A tryptophan just beyond a run of three glycines marked this site, with acidic residues following it and a second helical stretch alongside. The target was a nuclear transport factor 2 family protein from Frankiaceae, and the binder was an antibody Fv. All structures and binding effects described here were computed, not measured.

Target sequence: MAVFHSAATAAAGTGTDQLVHRLLAAVGGGNWDELSEILHPEFTITEPRSLPWGGVHIGIGSYITLMTAIVGMFDLDFRTEWLLRQGDRMILRATVTFTDRATGNNVAMPTVELFTISGGLLRASEVYFADTAALLALLPSAG

Starting Fv: VH: EVQLVESGGGLVQPGKSLKLSCEASGFSFSNFYFHWVRQAPGRGLESVAYINGYGSSTKYADAVKGRFTVSRDNAKNLLFLQMNILKSEDTAMYYCARKFQFVAYWGQGTMVTVSS VL: DIQMTQSPSSLPASLGDRVTINCQASQDIHYLLNWYQQKPGKAPKLLIYYGNILADGVPSRFSGSGSGRDSSFTISSLESEDIGSYYCQQSLSSIYTFGPGTKLEIK

Predicted starting complex, target first:
Amino acid sequence: MAVFHSAATAAAGTGTDQLVHRLLAAVGGGNWDELSEILHPEFTITEPRSLPWGGVHIGIGSYITLMTAIVGMFDLDFRTEWLLRQGDRMILRATVTFTDRATGNNVAMPTVELFTISGGLLRASEVYFADTAALLALLPSAG
Amino acid sequence: EVQLVESGGGLVQPGKSLKLSCEASGFSFSNFYFHWVRQAPGRGLESVAYINGYGSSTKYADAVKGRFTVSRDNAKNLLFLQMNILKSEDTAMYYCARKFQFVAYWGQGTMVTVSS
Amino acid sequence: DIQMTQSPSSLPASLGDRVTINCQASQDIHYLLNWYQQKPGKAPKLLIYYGNILADGVPSRFSGSGSGRDSSFTISSLESEDIGSYYCQQSLSSIYTFGPGTKLEIK
Repeated sequence: MAVFHSAATAAAGTGTDQLVHRLLAAVGGGNWDELSEILHPEFTITEPRSLPWGGVHIGIGSYITLMTAIVGMFDLDFRTEWLLRQGDRMILRATVTFTDRATGNNVAMPTVELFTISGGLLRASEVYFADTAALLALLPSAG
Repeated sequence: EVQLVESGGGLVQPGKSLKLSCEASGFSFSNFYFHWVRQAPGRGLESVAYINGYGSSTKYADAVKGRFTVSRDNAKNLLFLQMNILKSEDTAMYYCARKFQFVAYWGQGTMVTVSS
Repeated sequence: DIQMTQSPSSLPASLGDRVTINCQASQDIHYLLNWYQQKPGKAPKLLIYYGNILADGVPSRFSGSGSGRDSSFTISSLESEDIGSYYCQQSLSSIYTFGPGTKLEIK
């Protein structure tokens, strides 16, 4: 990921309202050891099943493996548009641009990420890309 | 193009202070985190300090805690390392490095020699 | 701090040889390990990040493998321009730590 958010969004305070901002800042900055203060040990992220990395990934270690695999294939430009909270749930709306490192081809699309909070930490995330077919078309062949 | 240029090194006596600068260009400075990394003559690389985009989080290697302070001026695209109570073991080439997940850019370094 | 070790510390080799450098971490660092090349008098150059991903412009004869606590770096066929020092580096912690280095020399 070349740039994740402006540092202004990453300067969020404490408390559970700021967990998603803190996650985005930690991932964007490559500060992986901070994740234990943000993610539940059994944190799960669900990615669209049609993607090569699709399905359910459990635990902080699996999350790190997932994120590093994705940034190995693409430059990501991730633009937060808004974040809403209702109780123990949060909704992140963003626009993501995937740029294939090998070809320079790109695709941009809306994305939504649904988070659940438990025990003061992010417990779960479900990821929705607006156009998984367009993203699949960008992926490199087996070679 | 990404450029990082360190300055401020030199010869200094033990117990004295020195302030290093790193001038950055070719990218949106405030969006990036930085490291100071040093290398003693004939030795390996050693991370010294880390700072996030707004300077709200800083971290230090054990060997320099309490003596060194990293800071940044985002309006001027400058990164600093204030080095106090210098010791002979602080003698090294000091590099600024842009922290990123898959590409790291390094300056050419500035030499600090701590000697009586 | 996460401690990193490397072996061997010095590696004499002949042109065309396959060379391998090993790196060990004091704890599980997953795939968060990078490899750098340093020529005398120059800043380090990133070769491989996240264990096995080649940095832009790096020749395909370089590769990395491993995860967890144990990783390795390989040059499939040594060329004269590959002389220099090689460092592994963990990027799990906000404070990076580097291996002590391996000096690669042509016999």

Numbering ran sequentially along each chain, with no antibody scheme, and binder residues carry the label VH or VL. In the starting model, VH gathered around target N31 and the nearby backbone, while VL covered target W32, D33 and the helix bearing I64, T65, T68 and V71.

The first mutant combined VL I53->V in CDR-L2 with VL S91->P in CDR-L3. The isoleucine had grazed target G72, and the serine had lightly touched target G30 and W32. Predicted binding was far weaker. The mutant could not be placed reliably on the target, and either mutation could have been responsible.

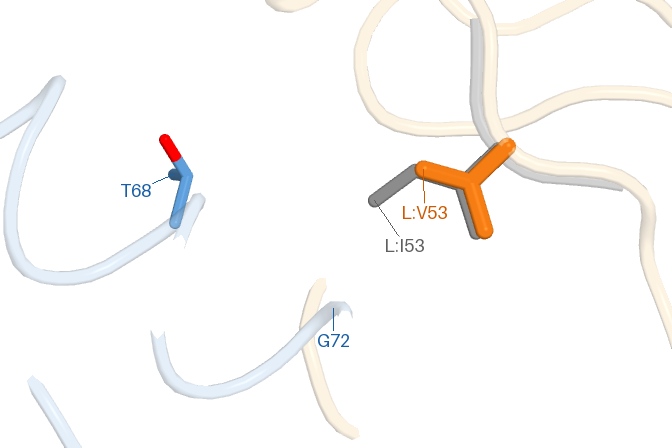
VL I53->V is overlaid on the parent pose near target T68 and G72, with the old side chain gray, the new one orange and target residues blue. Each close-up shows one of several predicted models, with close polar atoms joined by dashes; the text counts only contacts that most of the models share.

VH Y54->D was paired with VL S94->E. The tyrosine had no stable target contact, whereas the serine hydrogen-bonded to target D33 through both backbone and side chain. Predicted affinity fell sharply, and no dependable complex emerged. Repulsion between the new glutamate and target D33 was a plausible cause, although the VH mutation could have contributed.

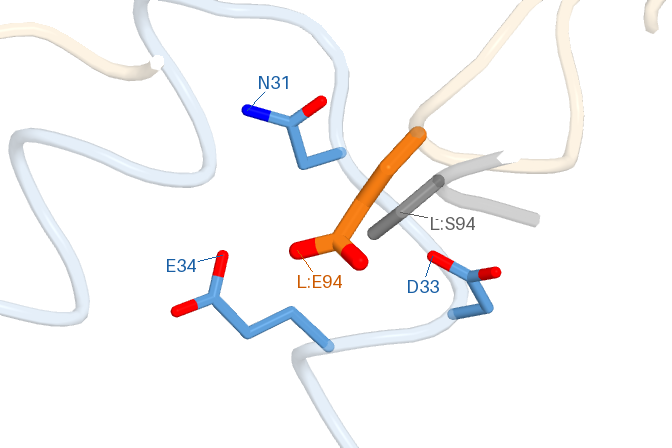
VL S94->E is shown with target N31, D33 and E34.

VL H30->Y changed a CDR-L1 histidine that only brushed target G61 and I64. Predicted binding was stronger, and this mutant became the parent sequence. The tyrosine packed against both residues, probably because its larger ring could lie over the space that glycine leaves on a helix surface and reach the neighbouring isoleucine.

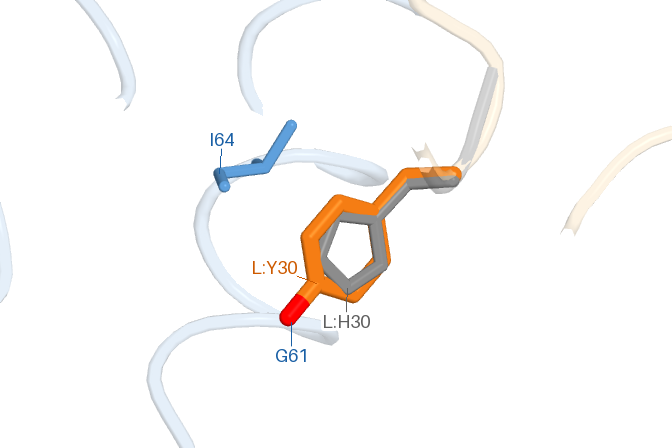
VL H30->Y is shown with target G61 and I64.

VL S91->P was then made alone, replacing the serine at the edge of target G30 and W32. It was predicted to be strongly deleterious, and no reliable pose was found. Proline lacks an amide hydrogen and restricts the backbone, so it may have distorted CDR-L3 beside VL L92, whose main chain bonded to target D33. This mutation could also have accounted for the first mutant's result.

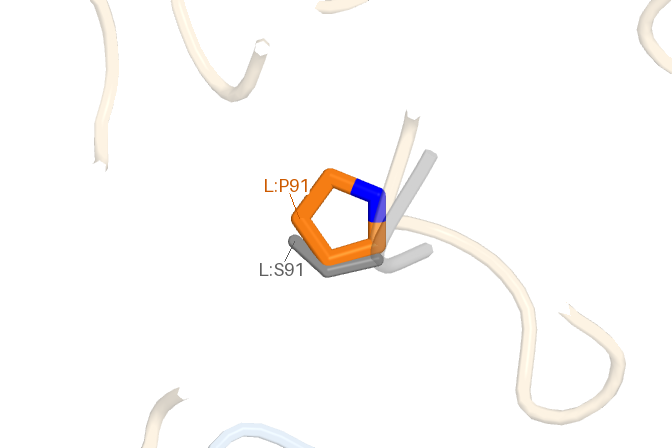
VL S91->P is shown with no target residue near enough to draw.

VL Y50->F removed the hydroxyl from a CDR-L2 ring that rested against target W32, T68 and V71. Predicted affinity fell. Phenylalanine kept the contacts with target T68 and V71 but lost W32, suggesting that the hydroxyl helped this residue span from the helix to the tryptophan.

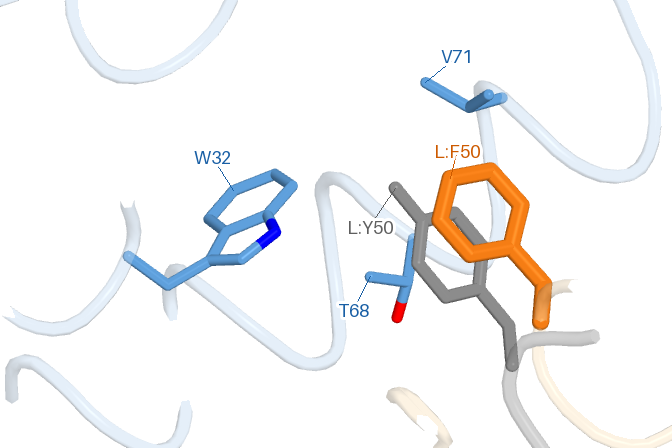
VL Y50->F is shown among target W32, T68 and V71.

In CDR-H3, VH K99->Q came with VH F100->V. The lysine had hydrogen-bonded to target N31, and the phenylalanine had leaned on target F4. The pair weakened predicted binding. Glutamine bonded to the backbone of target G29 instead, and valine found no lasting partner. A new salt bridge between VH K59 and target D33 apparently did not make up for the losses.

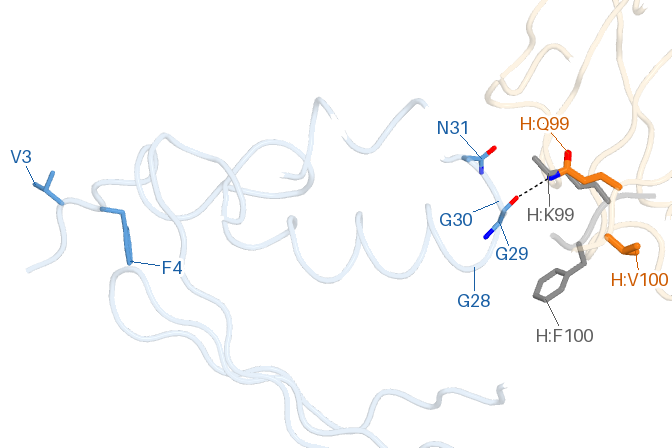
VH K99->Q and VH F100->V are shown with target V3, F4 and G28 through N31.

The next mutant carried VH Y54->A, at a position without steady contact, and the reversion VL Y30->H, where tyrosine covered target G61 and I64. Predicted affinity fell. Alanine made no contact, while histidine packed on the same residues and added a hydrogen bond to target T65. These contacts did not explain the decline, though it agreed with the earlier preference for tyrosine at VL 30.

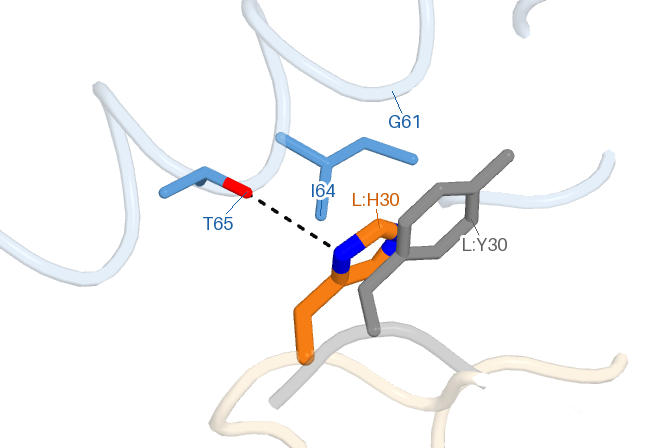
VL Y30->H is shown beside target G61, I64 and T65.

VL Y31->G and VL L32->V shortened adjacent CDR-L1 residues. The tyrosine had lain against target T65, and the leucine against target W32 and I64. Predicted affinity rose, and both mutations entered the parent sequence. Glycine had no stable contact and valine retained only target W32, so the contacts offered no explanation. Reduced crowding or a more accommodating backbone was possible, but neither mutation was tested alone.

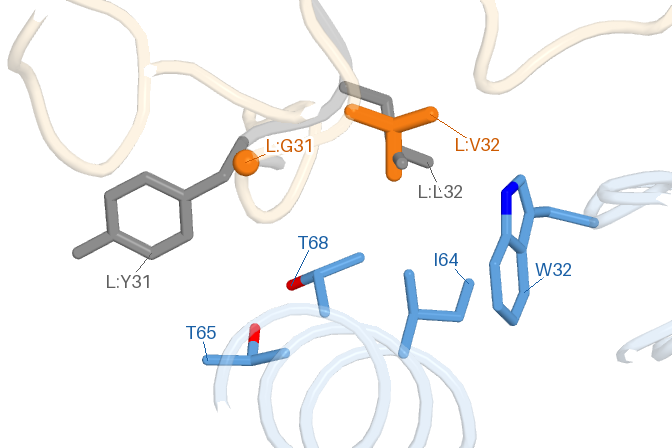
VL Y31->G and VL L32->V are shown with target W32, I64, T65 and T68.

VH Y50->T replaced a CDR-H2 tyrosine that hydrogen-bonded to target N31. It was predicted to be neutral and was not kept. Threonine no longer reached the target, and packing was lost between VL I53 and target V71 and between VL L92 and target W32. New hydrogen bonds from VH Y33 to target E34 and from the VH Q101 backbone to target G29 may have compensated.

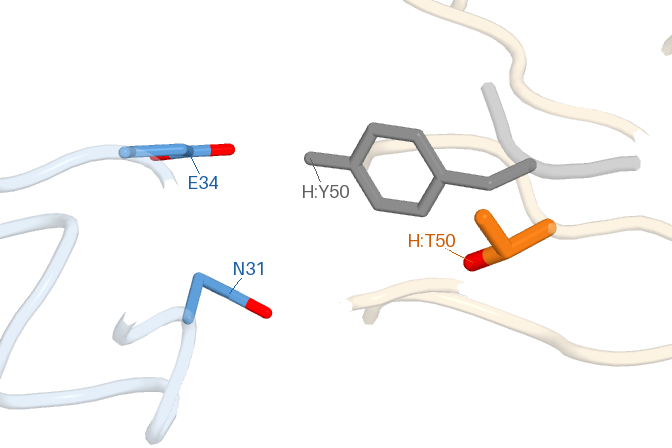
VH Y50->T is shown near target N31 and E34.

VH N31->S, VL I53->R and VL S94->T were made together. The asparagine had skimmed target A8 and T9, the isoleucine had packed against target V71, G72 and R101, and the serine had bonded to target D33. Predicted binding was about the same, so the parent sequence stood. In a shifted pose, VH S31 lost contact and VL R53 lay on target G72 and M73. VL T94 preserved the bonds to target D33, as might be expected of another hydroxyl side chain.

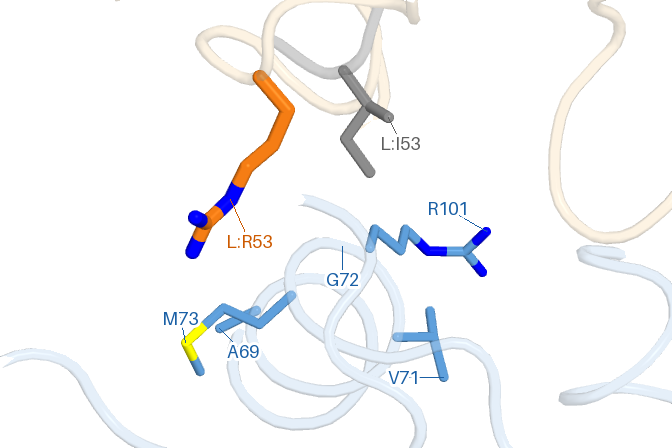
VL I53->R is shown with target A69, V71, G72, M73 and R101.

VH F100->V was next tested by itself, in a parent sequence whose phenylalanine contacted target A8. The mutation was predicted to be deleterious. Valine only grazed target G28, G29 and G30, and VL I53 lost its contact with target V71. A side chain branched so close to the backbone may have suited this part of CDR-H3 poorly.

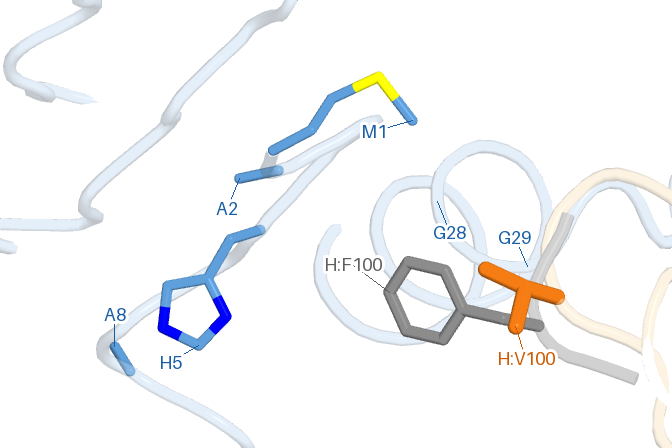
VH F100->V is shown with target M1, A2, H5, A8, G28 and G29.

VL Y30->I and VL S94->D replaced the ring over target G61 and I64 and the serine bonded to target D33. Predicted binding was much weaker, with no trustworthy pose to inspect. As with the earlier glutamate, an acid at VL 94 would have faced target D33. Charge repulsion fitted both results, although each mutant carried a second mutation.

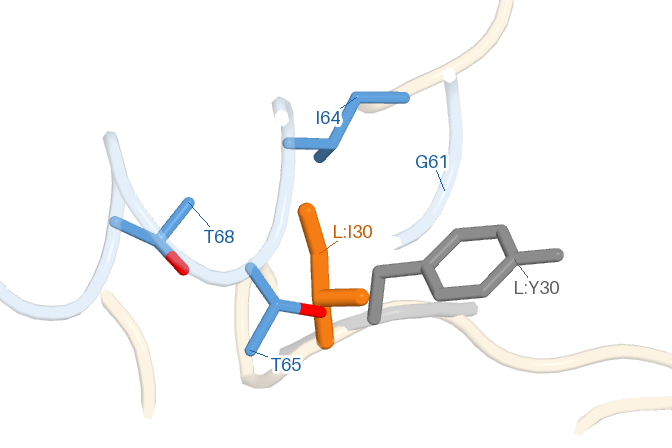
VL Y30->I is overlaid on the parent pose beside target G61, I64, T65 and T68.

VH S57->R altered a CDR-H2 serine that had no persistent contact with the target. Predicted affinity rose, and the arginine was carried forward. It packed against target E34 and formed salt bridges with E34 and E37. A long, positive side chain reaching this acidic patch apparently outweighed the loss of the VH Q101 bond to target V27 and of VL L92 packing on target W32.

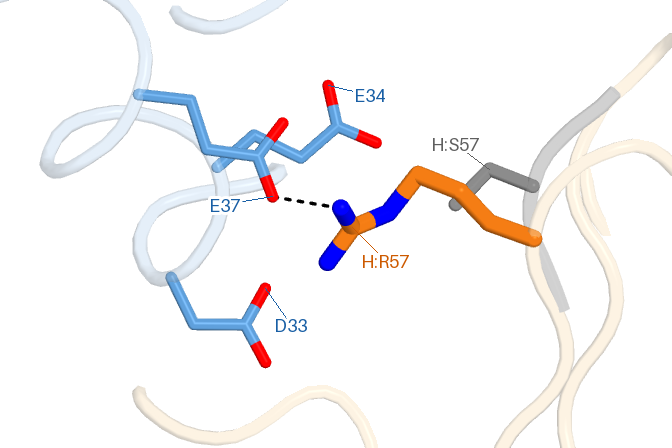
VH S57->R is shown with target D33, E34 and E37.

VH K99->Q returned, now with VH F100->N and VL I53->N. In this parent sequence, the lysine bonded to target N31 and the G30 backbone, the phenylalanine merely brushed target G28 and G29, and the isoleucine contacted target V71, G72 and R101. The combination was predicted to be beneficial, and all three were kept.

VH Q99 bonded to the backbone of target G29, VH N100 lightly touched target G29 and G30, and VL N53 rested on target G72. Nearby, VH Y33 gained packing on target G29, while VH Q101 regained its bond to target V27 and reached V71. Glycines leave their backbone accessible, which probably suited amide side chains, but no single mutation could be credited.

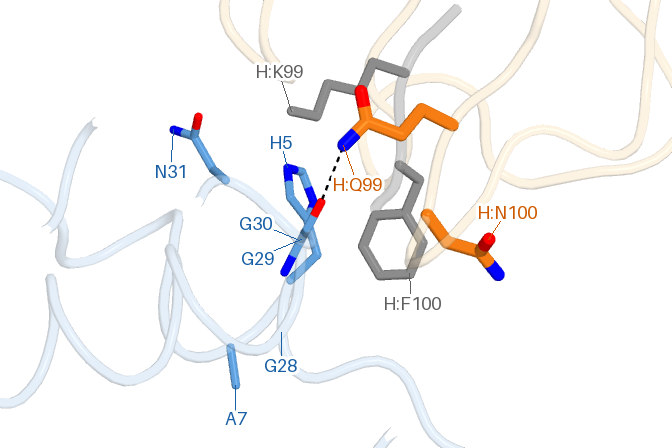
VH K99->Q and VH F100->N are shown with target H5, A7 and G28 through N31.

VH Q101->M was combined with VL Y30->I. The glutamine had bonded to the backbone of target V27 and G28 and touched V71, while the tyrosine had covered target G61 and I64. Predicted binding was weaker. Isoleucine kept the tyrosine's partners, and methionine packed against target A2, V27, G28, W32 and V71 without the hydrogen bonds. VL Y49 switched its bond from target G72 to R101, and VL Y50 and VL L92 lost packing on target W32 and I64, respectively. Broader nonpolar contact seemed a poor substitute for backbone bonding, although losing the VL ring may also have mattered.

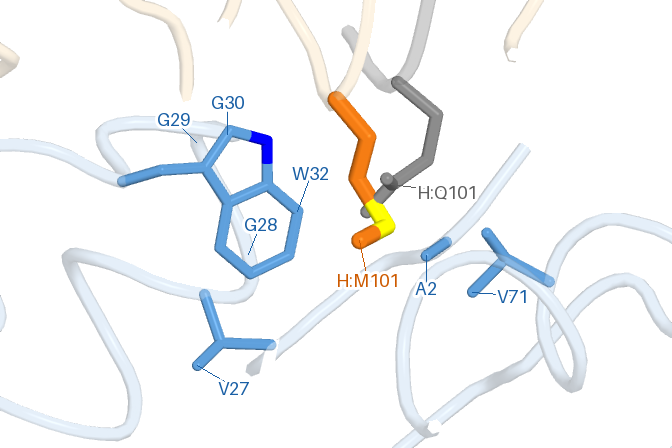
VH Q101->M is shown with target A2, V27 through G30, W32 and V71.

VL V32->T and VL S94->K changed the valine against target W32 and the serine that now bonded to target N31 and D33. Predicted affinity rose, giving a new parent sequence. Threonine still packed on target W32, while lysine kept the bond to target N31 and its own backbone bond to D33 and formed a salt bridge with D33. VH R57 moved its salt bridge from target D33, its partner in the preceding model, to E34. VH Q99 and VL Y49 gained bonds to target N31 and R101, respectively, and VH Q101 left target V71. Charge complementarity fitted every variant at VL 94, though the lysine's share of the gain was not isolated.

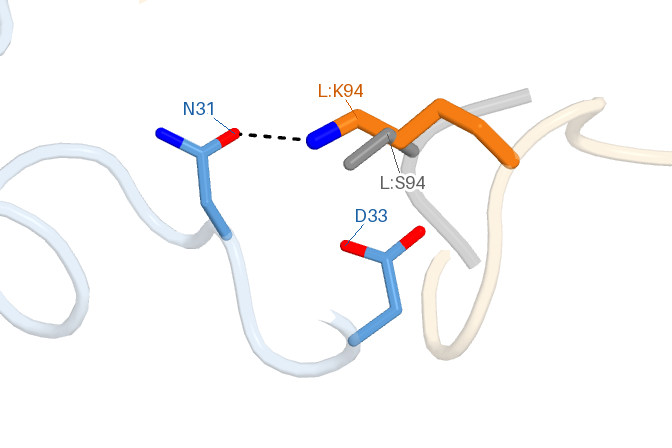
VL S94->K is shown with target N31 and D33.

This mutant was the best design overall, with a confidently modelled interface and far stronger predicted binding than the starting Fv.

Final Fv: VH: EVQLVESGGGLVQPGKSLKLSCEASGFSFSNFYFHWVRQAPGRGLESVAYINGYGSRTKYADAVKGRFTVSRDNAKNLLFLQMNILKSEDTAMYYCARQNQFVAYWGQGTMVTVSS VL: DIQMTQSPSSLPASLGDRVTINCQASQDIYGTLNWYQQKPGKAPKLLIYYGNNLADGVPSRFSGSGSGRDSSFTISSLESEDIGSYYCQQSLSKIYTFGPGTKLEIK

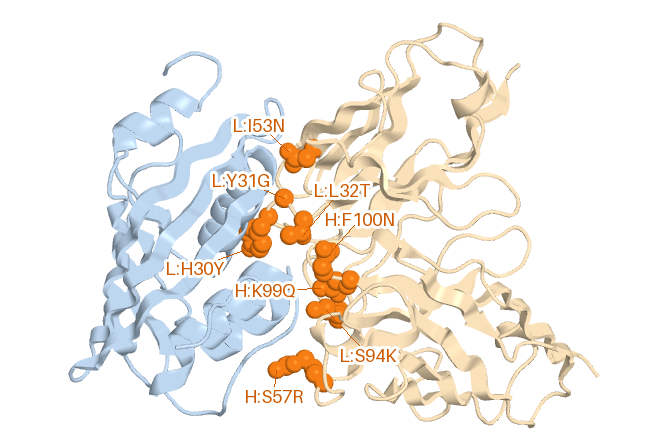
The final complex is shown with the target pale blue, the binder pale orange and side chains that differ from the start as orange spheres.

Overall, the predictions favored positive side chains facing target D33, E34 and E37. Arginine at VH 57 helped on its own, and lysine at VL 94 belonged to a favorable pair. Along the target helix they favored tyrosine at VL 30, over G61 and I64, and tyrosine at VL 50, which packed on target T68 and V71 and hydrogen-bonded to W32. A compact valine or threonine at VL 32 fitted against target W32, alongside glycine at VL 31, though these were tested only in combinations. The target stretch from V27 to N31 was matched by hydrogen-bonding residues, namely glutamines at VH 99 and VH 101 and tyrosine at VH 33.

The predictions disfavored proline at VL 91, next to the backbone bond between VL L92 and target D33, as well as phenylalanine at VL 50 and valine at VH 100. On the less direct evidence of paired mutations, they also argued against acidic residues at VL 94, isoleucine at VL 30, and trading the hydrogen bonds of VH Q101 for nonpolar bulk.